# Shaping a minibinder's sheet against the helices of Q553D3

Our target is the protein with UniProt accession Q553D3, or possibly one domain of it: NRFKSVNELYSTELSYLNSLLILRDFYFIPMEVEARVTKLFKSEEINKVFSNLKSILQISTEITHLLEERLSVSPVKIGDIFVKFAPIFKIYVEYVNNFDKVAPQLKAMTENPQSKKFFSEQRNKSRVATDINSLLIMPVQRCPRYELLLREILKHTQEDHVEFKNIKSAYESIKDINKYINDR

We start from this 95-residue minibinder: GSRVKILVIVMGDSPEKLREFAERVIEEARKLAEKLGGKITVVVTEDGNRLLIVITVEGLTPEEAKEIAERLKELAEELAKKLGLEVYIWVEIEK

The two are predicted to dock like this:
């Protein structure tokens, strides 16, 4: 059961990373190209939609790689990752605080038929049925999801397990970060 | 061999101070890697008022990896304080 809950943390982090990569490769970068070449988008519009996505993507990339390495070694130790990353997750505040502006911005942009066509074409190229709005909300949901995942891992970690203290600390640290993000 | 990965997120209102921070941290990382015979890779991502710097040094002993990690963390923290920048540092030593 502990092994299953740790693997779920990893598998959902990998899925999350893949969604962030779709946002970057099929939306953010192509939109920046169009802003430069055709002027279809303004930089202000792009920044309002994506906020600090690049920072979030890099963090998830590093967490994914760390989890992959830790899962290949026995005993599996992952609690320290989240204790150390908890202060870094404060950058999610910017993304979360900006999110109320994202859907209205996208709606305004898609009133232009050329922009609407652009988003449709990029979605088709990505081969993902999920629309950009459903991808963009994922960072808003991720830190609360870390808390739930860590709670489940802690539930399956016996008090005499070598990882008990670190998992407990990780859970408490993420809980505090979620409170910090929510209070902002 | 062992490798060290260091993620540094530095932020502030001065692009010039961010650039100075990045140049000095990266320069020290390259010097330490060369001294210890490690292979260094550096990736820098600019994101608004932030720089994300990923430094990887491979081909080290565990002791050398710890040394580089401690030295760069200390430098980054001291330099950020001196330049009035906010910094977050994550360090991983891999086998």
């Amino acid at each position: 059961n502990r092994f299953k809950s740790v693997n779920e943390l990893y598998s959902t982090e990998l899925s999350y990373l893949n969604s962030l990569l779709i946002l970057r490769d099929f939306y953010f970068i192509p939109m920046e190209v169009e802003a430069r070449v055709t002027k279809l988008f303004k930089s202000e519009e792009i920044n309002k939609v994506f906020s600090n996505l690049k920072s979030i993507l890099q963090i998830s990339t590093e967490i994914t790689h760390l989890l992959e390495e830790r899962l290949s070694v026995s005993p599996v130790k992952i609690g320290d990752i989240f204790v150390k990353f908890a202060p870094i997750f404060k950058i999610y505040v910017e993304y979360v605080n900006n999110f109320d502006k994202v859907a209205p911005q996208l709606k305004a942009m898609t009133e232009n038929p050329q922009s609407k066509k652009f988003f449709s074409e990029q979605r088709n190229k990505s081969r993902v049925a999920t629309d950009i709005n459903s991808l963009l909300i994922m960072p808003v949901q991720r830190c609360p999801r870390y808390e739930l995942l860590l709670r489940e891992i802690l539930k399956h970690t016996q008090e005499d397990h070598v990882e008990f203290k670190n998992i407990k600390s990780a859970y408490e640290s993420i809980k505090d970060i979620n409170k910090y993000i929510n209070d902002r | 061999g062992s490798r060290v990965k260091i993620l540094v997120i530095v932020m502030g209102d001065s692009p010039e101070k961010l650039r100075e921070f990045a140049e000095r941290v990266i320069e020290e990382a390259r010097k330490l890697a060369e001294k210890l015979g490690g292979k260094i890779t550096v990736v820098v991502t600019e994101d608004g008022n932030r720089l994300l710097i990923v430094i990887t040094v491979e081909g080290l002993t565990p002791e050398e990896a710890k040394e580089i990690a401690e030295r760069l963390k200390e430098l980054a923290e001291e330099l950020a304080k001196k330049l009035g920048l906010e910094v977050y540092i994550w360090v991983e030593i891999e086998k």

The site is almost entirely helical. One stretch of the target runs from Asn52 to Arg70, with polar and charged side chains surrounding Ile59 and Leu66. Another offers the hydrophobic Phe85, Pro87, Ile88 and Ile91, flanked by Lys84 and Glu94. The binder meets this surface with four strands.

Every structure and binding outcome here comes from computation, not experiment. In each round, a script makes changes to the best design so far, which we call the incumbent.

## Strand 4 and the patch around target Phe85

Round 1 tries p.Met11Arg/p.Trp90Ile, and the result scores far below the starting design. Beforehand, binder Met11 on strand 1 only grazes target Ile91, while binder Trp90 on strand 4 lies against target Leu66, Lys84 and Phe85. Afterwards, the binder cannot be placed reliably. A charge near a hydrophobic patch may be costly, but we cannot separate the two changes.

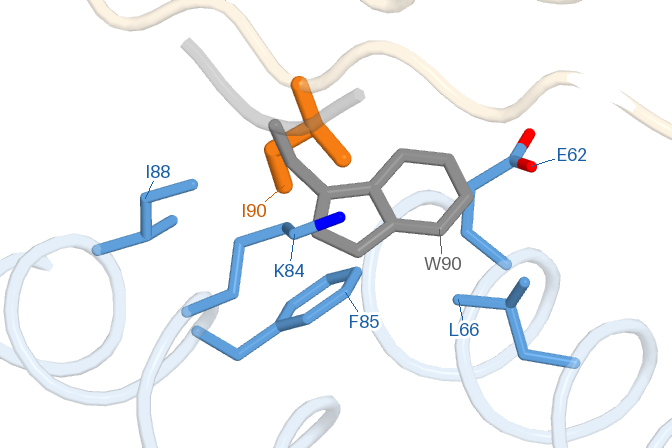
Here is p.Trp90Ile near target Leu66, Lys84 and Phe85, with the old side chain gray, the new one orange and target residues blue. Only one of the repeated predictions is pictured each time, with dashes for its possible hydrogen bonds; the text follows the consensus of the predictions, so the two can differ.

Round 2 makes p.Trp90Tyr alone, and predicted binding is greatly improved. Tyrosine touches the same target residues as tryptophan did. Elsewhere, binder Ile9 reaches target Ile88, and binder Thr45 gains a hydrogen bond to target Gln58. Perhaps a less bulky side chain lets the sheet settle more comfortably. This design becomes the incumbent.

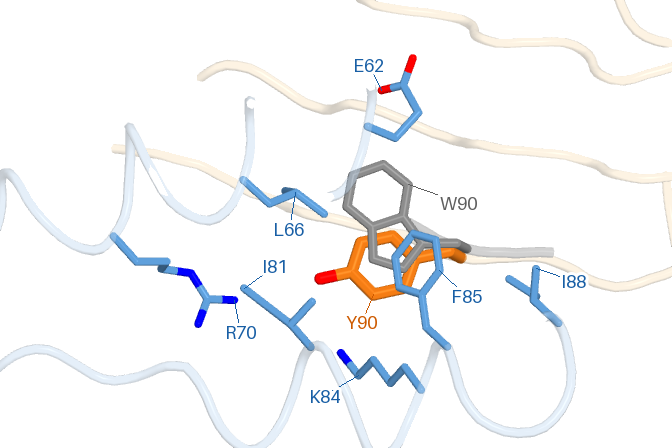
The p.Trp90Tyr change is shown among target Leu66, Lys84, Phe85 and Ile88.

In round 3, p.Val54Met/p.Tyr90Ile ranks about level with the incumbent. Binder Met54 on strand 3 keeps valine's contact with target Glu62 but loses Gln58, and binder Ile90 trades target Leu66 for Ile88. A salt bridge forms between binder Glu92 and target Lys84, while the one between binder Arg3 and target Glu69 disappears. Gains and losses may cancel, and neither change is kept.

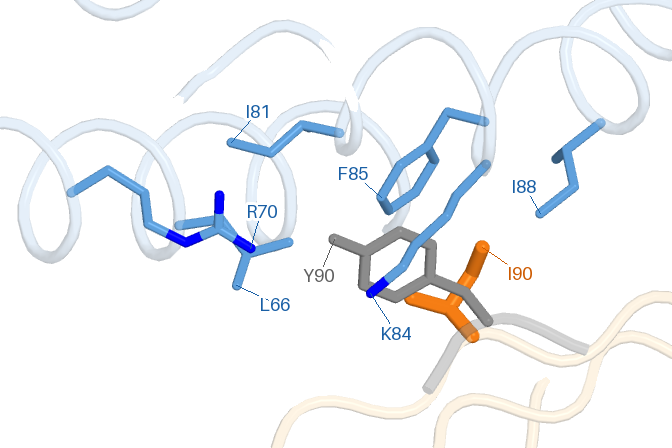
This view shows p.Tyr90Ile with target Leu66, Lys84, Phe85 and Ile88.

Round 4, p.Tyr90Phe, leaves predicted binding essentially unchanged. The ring still rests on target Leu66, Lys84 and Phe85, so the tyrosine hydroxyl appears to add little. We stay with Tyr90.

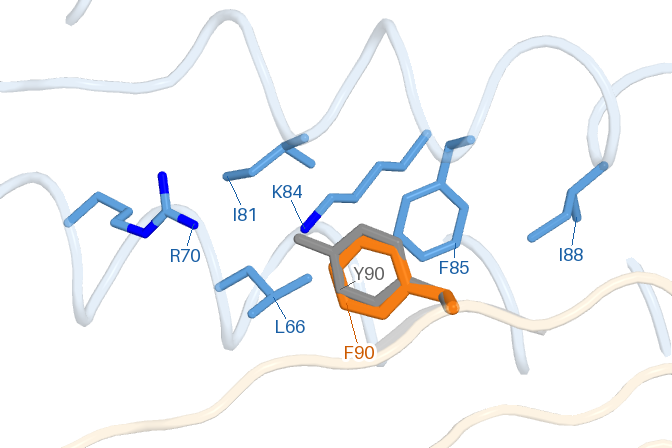
Target Leu66, Lys84 and Phe85 are drawn around p.Tyr90Phe.

Round 5 brings p.Thr45Trp/p.Tyr90Ile, which ranks far worse. In the incumbent, binder Thr45 on strand 2 hydrogen-bonds to target Gln58; the variant yields no trustworthy complex. Since Ile90 is tolerated in round 3, suspicion falls on the large indole replacing a small polar group, though that change is not tested alone.

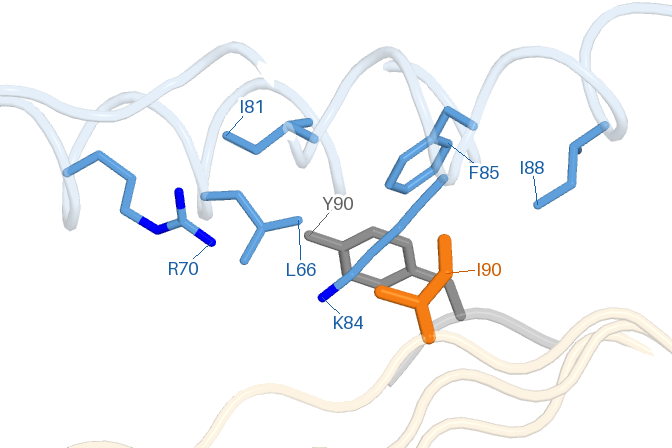
We see p.Tyr90Ile beside target Leu66, Phe85 and Ile88.

Round 6 introduces p.Tyr90Met, which is expected to enhance affinity. Methionine keeps target Lys84 and Phe85 and exchanges Leu66 for Ile88, while binder Tyr88 leaves target Ile88 and meets target Lys90. A flexible, nonpolar chain may follow this patch more closely than a flat ring can. We carry Met90 forward.

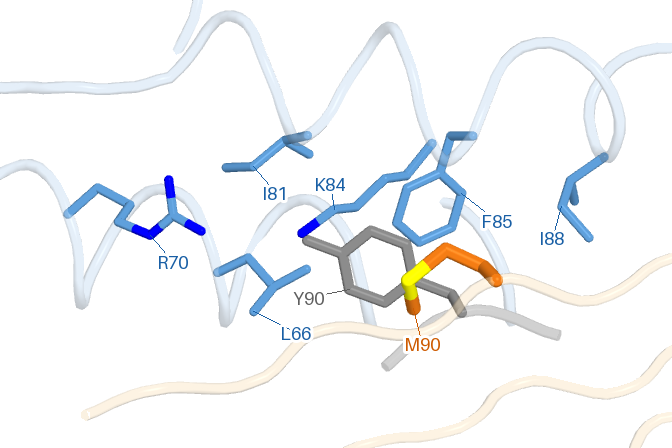
The p.Tyr90Met change appears with target Leu66, Lys84, Phe85 and Ile88.

## Strand 1, its neighbors and the target's charged flank

With p.Lys5Met/p.Met90Ile in round 7, predicted binding is reduced. Binder Lys5 on strand 1 forms a salt bridge with target Glu62, whereas methionine only brushes Glu62 and Leu66. Binder Ile90 holds target Lys84 and Phe85 but here misses Ile88. Removing the charge pair is a plausible cost, although both changes could contribute.

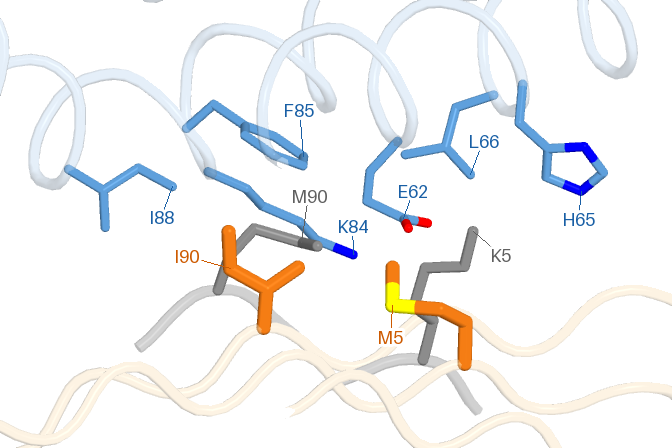
Both p.Lys5Met and p.Met90Ile are shown, with target Glu62, Leu66, Lys84, Phe85 and Ile88.

Round 8, p.Thr56Tyr/p.Met90Ile, scores below the incumbent. Binder position 56 on strand 3 makes no lasting contact with the target in either form, and Ile90 touches the same residues as Met90. The losses lie on strand 1, where binder Arg3, Leu7 and Ile9 let go of target Glu69, Phe85 and Ile88, respectively. Contacts at the changed positions do not explain the result.

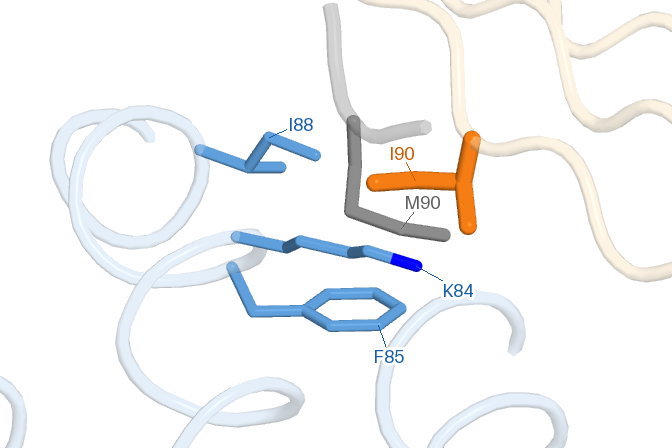
Here p.Met90Ile faces target Lys84, Phe85 and Ile88.

Round 9 combines p.Lys5Arg/p.Met90Ile, and this design is expected to be a stronger binder. Binder Arg5 keeps the salt bridge to target Glu62 and also leans on target His65, as its long side chain and flat guanidinium group allow. Binder Ile90 covers target Lys84, Phe85 and Ile88, just as methionine did.

This variant differs from that of round 7 only at position 5, so the predictions prefer arginine to methionine there. Its advantage over lysine is not isolated. Both changes enter the incumbent.

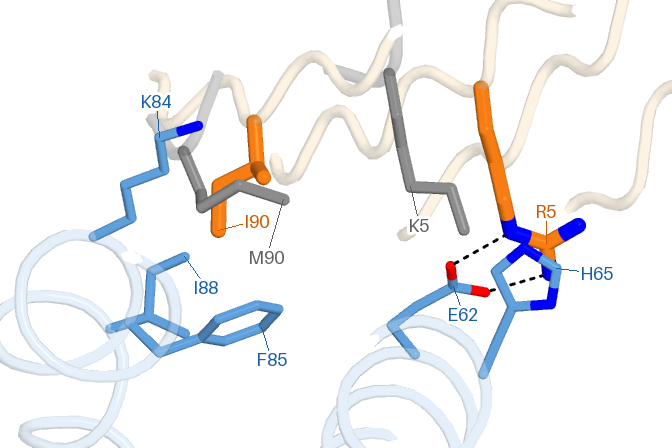
The pair p.Lys5Arg/p.Met90Ile is drawn with target Glu62, His65, Lys84, Phe85 and Ile88.

In round 10, p.Arg5Lys/p.Val43Trp ranks worse. Lysine still pairs with target Glu62 but gives up His65. Binder position 43 on strand 2 has no stable target contact as valine or tryptophan, so the extra bulk brings no visible compensation.

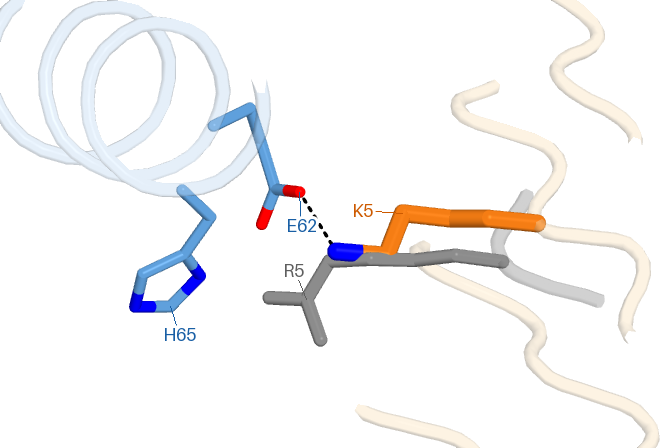
This close-up shows p.Arg5Lys next to target Glu62 and His65.

Round 11 tries p.Arg5Lys/p.Thr41Arg, which is expected to reduce affinity. Again binder position 5 loses target His65, and position 41 on strand 2 finds no consistent partner before or after. The repetition suggests that the histidine contact matters, though either strand 2 change could carry its own cost.

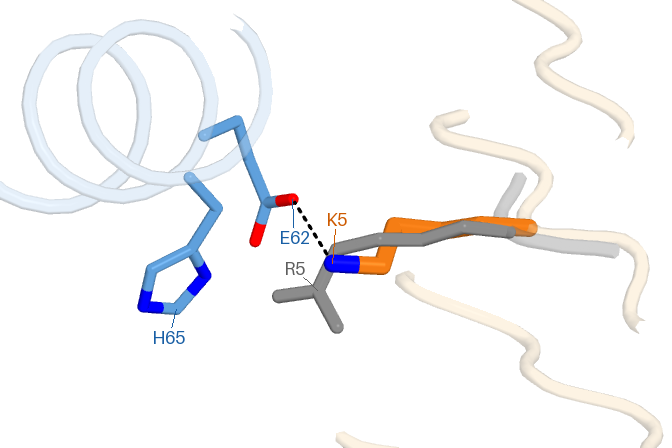
Target Glu62 and His65 accompany p.Arg5Lys in this view.

Round 12 makes p.Arg5Lys/p.Glu92Gln, and predicted binding is sharply reduced. Binder Gln92 on strand 4 still touches target Leu66, but the neutral amide cannot keep glutamate's salt bridge to target Arg70. Position 5 loses target His65, and binder Arg3 loses its bridge to target Glu69. The drop exceeds those of the previous two rounds, which share Lys5, so the pairing with Arg70 probably matters.

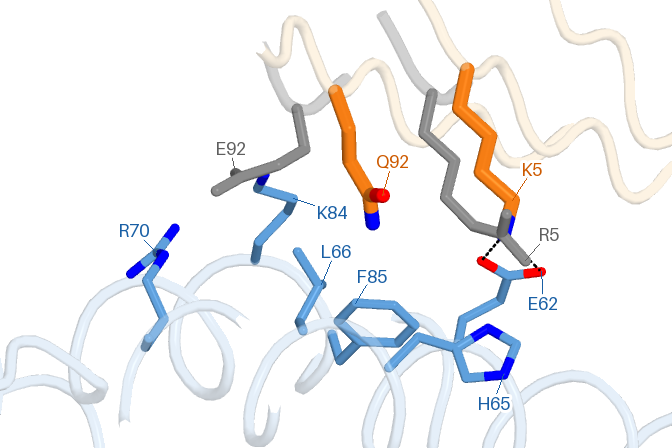
We see p.Arg5Lys/p.Glu92Gln with target Glu62, His65, Leu66 and Arg70.

## The surface between target Ser55 and Ile91

Round 13, p.Arg5Lys/p.Ile9Phe, scores far below the incumbent. Binder Phe9 on strand 1 meets target Ile88 and Ile91, as isoleucine does, and Lys5 again lacks the contact with target His65. Meanwhile, binder Thr45, Arg50 and Leu52 lose their hold on target Lys54, Ile91 and Ser55, respectively. One reading is that the larger ring props this end of the sheet away. The round 9 design stays in place.

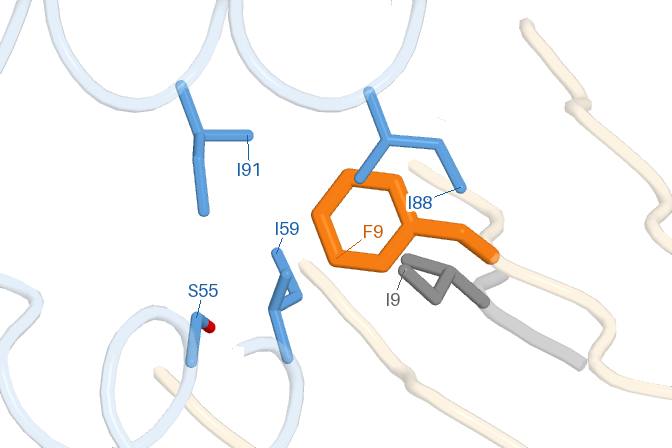
The p.Ile9Phe change sits among target Ser55, Ile59, Ile88 and Ile91.

Round 14 makes p.Leu52Phe, and the design ranks better. On strand 3, binder Phe52 rests against target Ser55 and Gln58, the same partners leucine has. A broad ring may cover that part of the helix more fully. The contacts alone do not explain the gain, since none is added and some vanish, including that of binder Ile9 with target Ile91. Phe52 joins the incumbent.

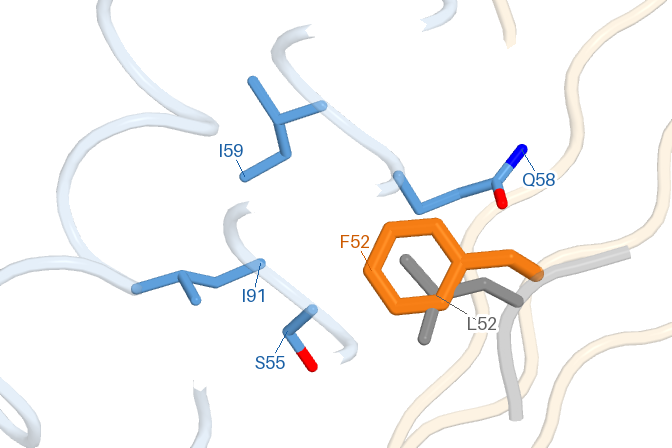
Here is p.Leu52Phe with target Ser55, Gln58, Ile59 and Ile91.

Round 15 applies p.Arg5Lys/p.Thr45Val/p.Phe52Leu, giving what is expected to be a much weaker binder. Binder Val45 sits against target Lys54 and Gln58, where threonine only skims Gln58. Binder Leu52 retains target Ser55 and Gln58, and Lys5 loses target His65. Undoing two adopted changes may account for the drop, but valine's share is unknown. None of the three is kept.

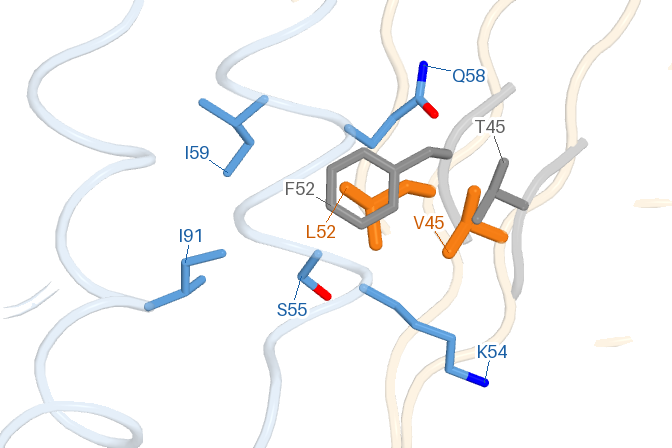
The changes p.Thr45Val and p.Phe52Leu appear with target Lys54, Ser55 and Gln58.

## The whole interface

The best design overall comes from round 14, carries p.Lys5Arg/p.Leu52Phe/p.Trp90Ile and has a confidently predicted interface. It ranks far better than the start.

Its sequence is: GSRVRILVIVMGDSPEKLREFAERVIEEARKLAEKLGGKITVVVTEDGNRLFIVITVEGLTPEEAKEIAERLKELAEELAKKLGLEVYIIVEIEK

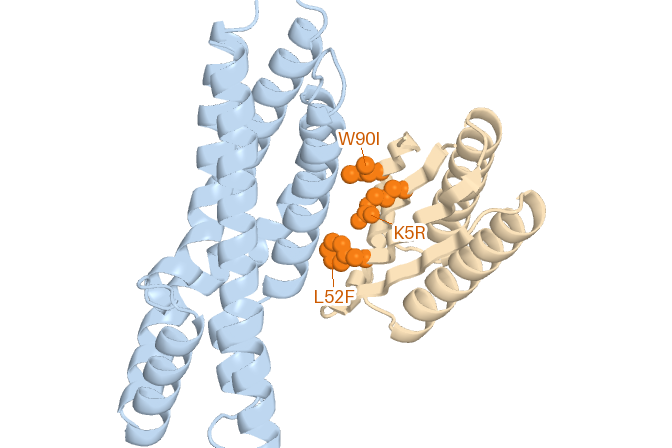
The whole complex shows the target in pale blue and the binder in pale orange, with side chains that differ from the start as orange spheres.

So what does this target want? At its hydrophobic patch, the predictions favor a medium-sized, nonpolar side chain at binder position 90, methionine or, alongside Arg5, isoleucine, against target Lys84, Phe85 and Ile88. Binder Leu7, Ile9 and Tyr88 complete that surface.

Along the charged flank, they favor complementary partners: binder Arg5 for target Glu62 and His65, binder Arg3 for target Glu69, and binder Glu92 for target Arg70.

At the other end, they favor phenylalanine over leucine at binder position 52. Nearby, binder Asp47 hydrogen-bonds to target Ser55, binder Glu46 makes a backbone hydrogen bond with target Lys54, and binder Arg50 pairs with target Glu94, although no round varies these positions.

The clearest thing to avoid is tryptophan at binder position 90. With less certainty, because these changes come in combinations, the predictions also disfavor removing the charge at binder position 5 or 92, placing arginine at 11, putting large rings at 9 or 45, and enlarging 41, 43 or 56, where bigger side chains still find no steady partner on the target.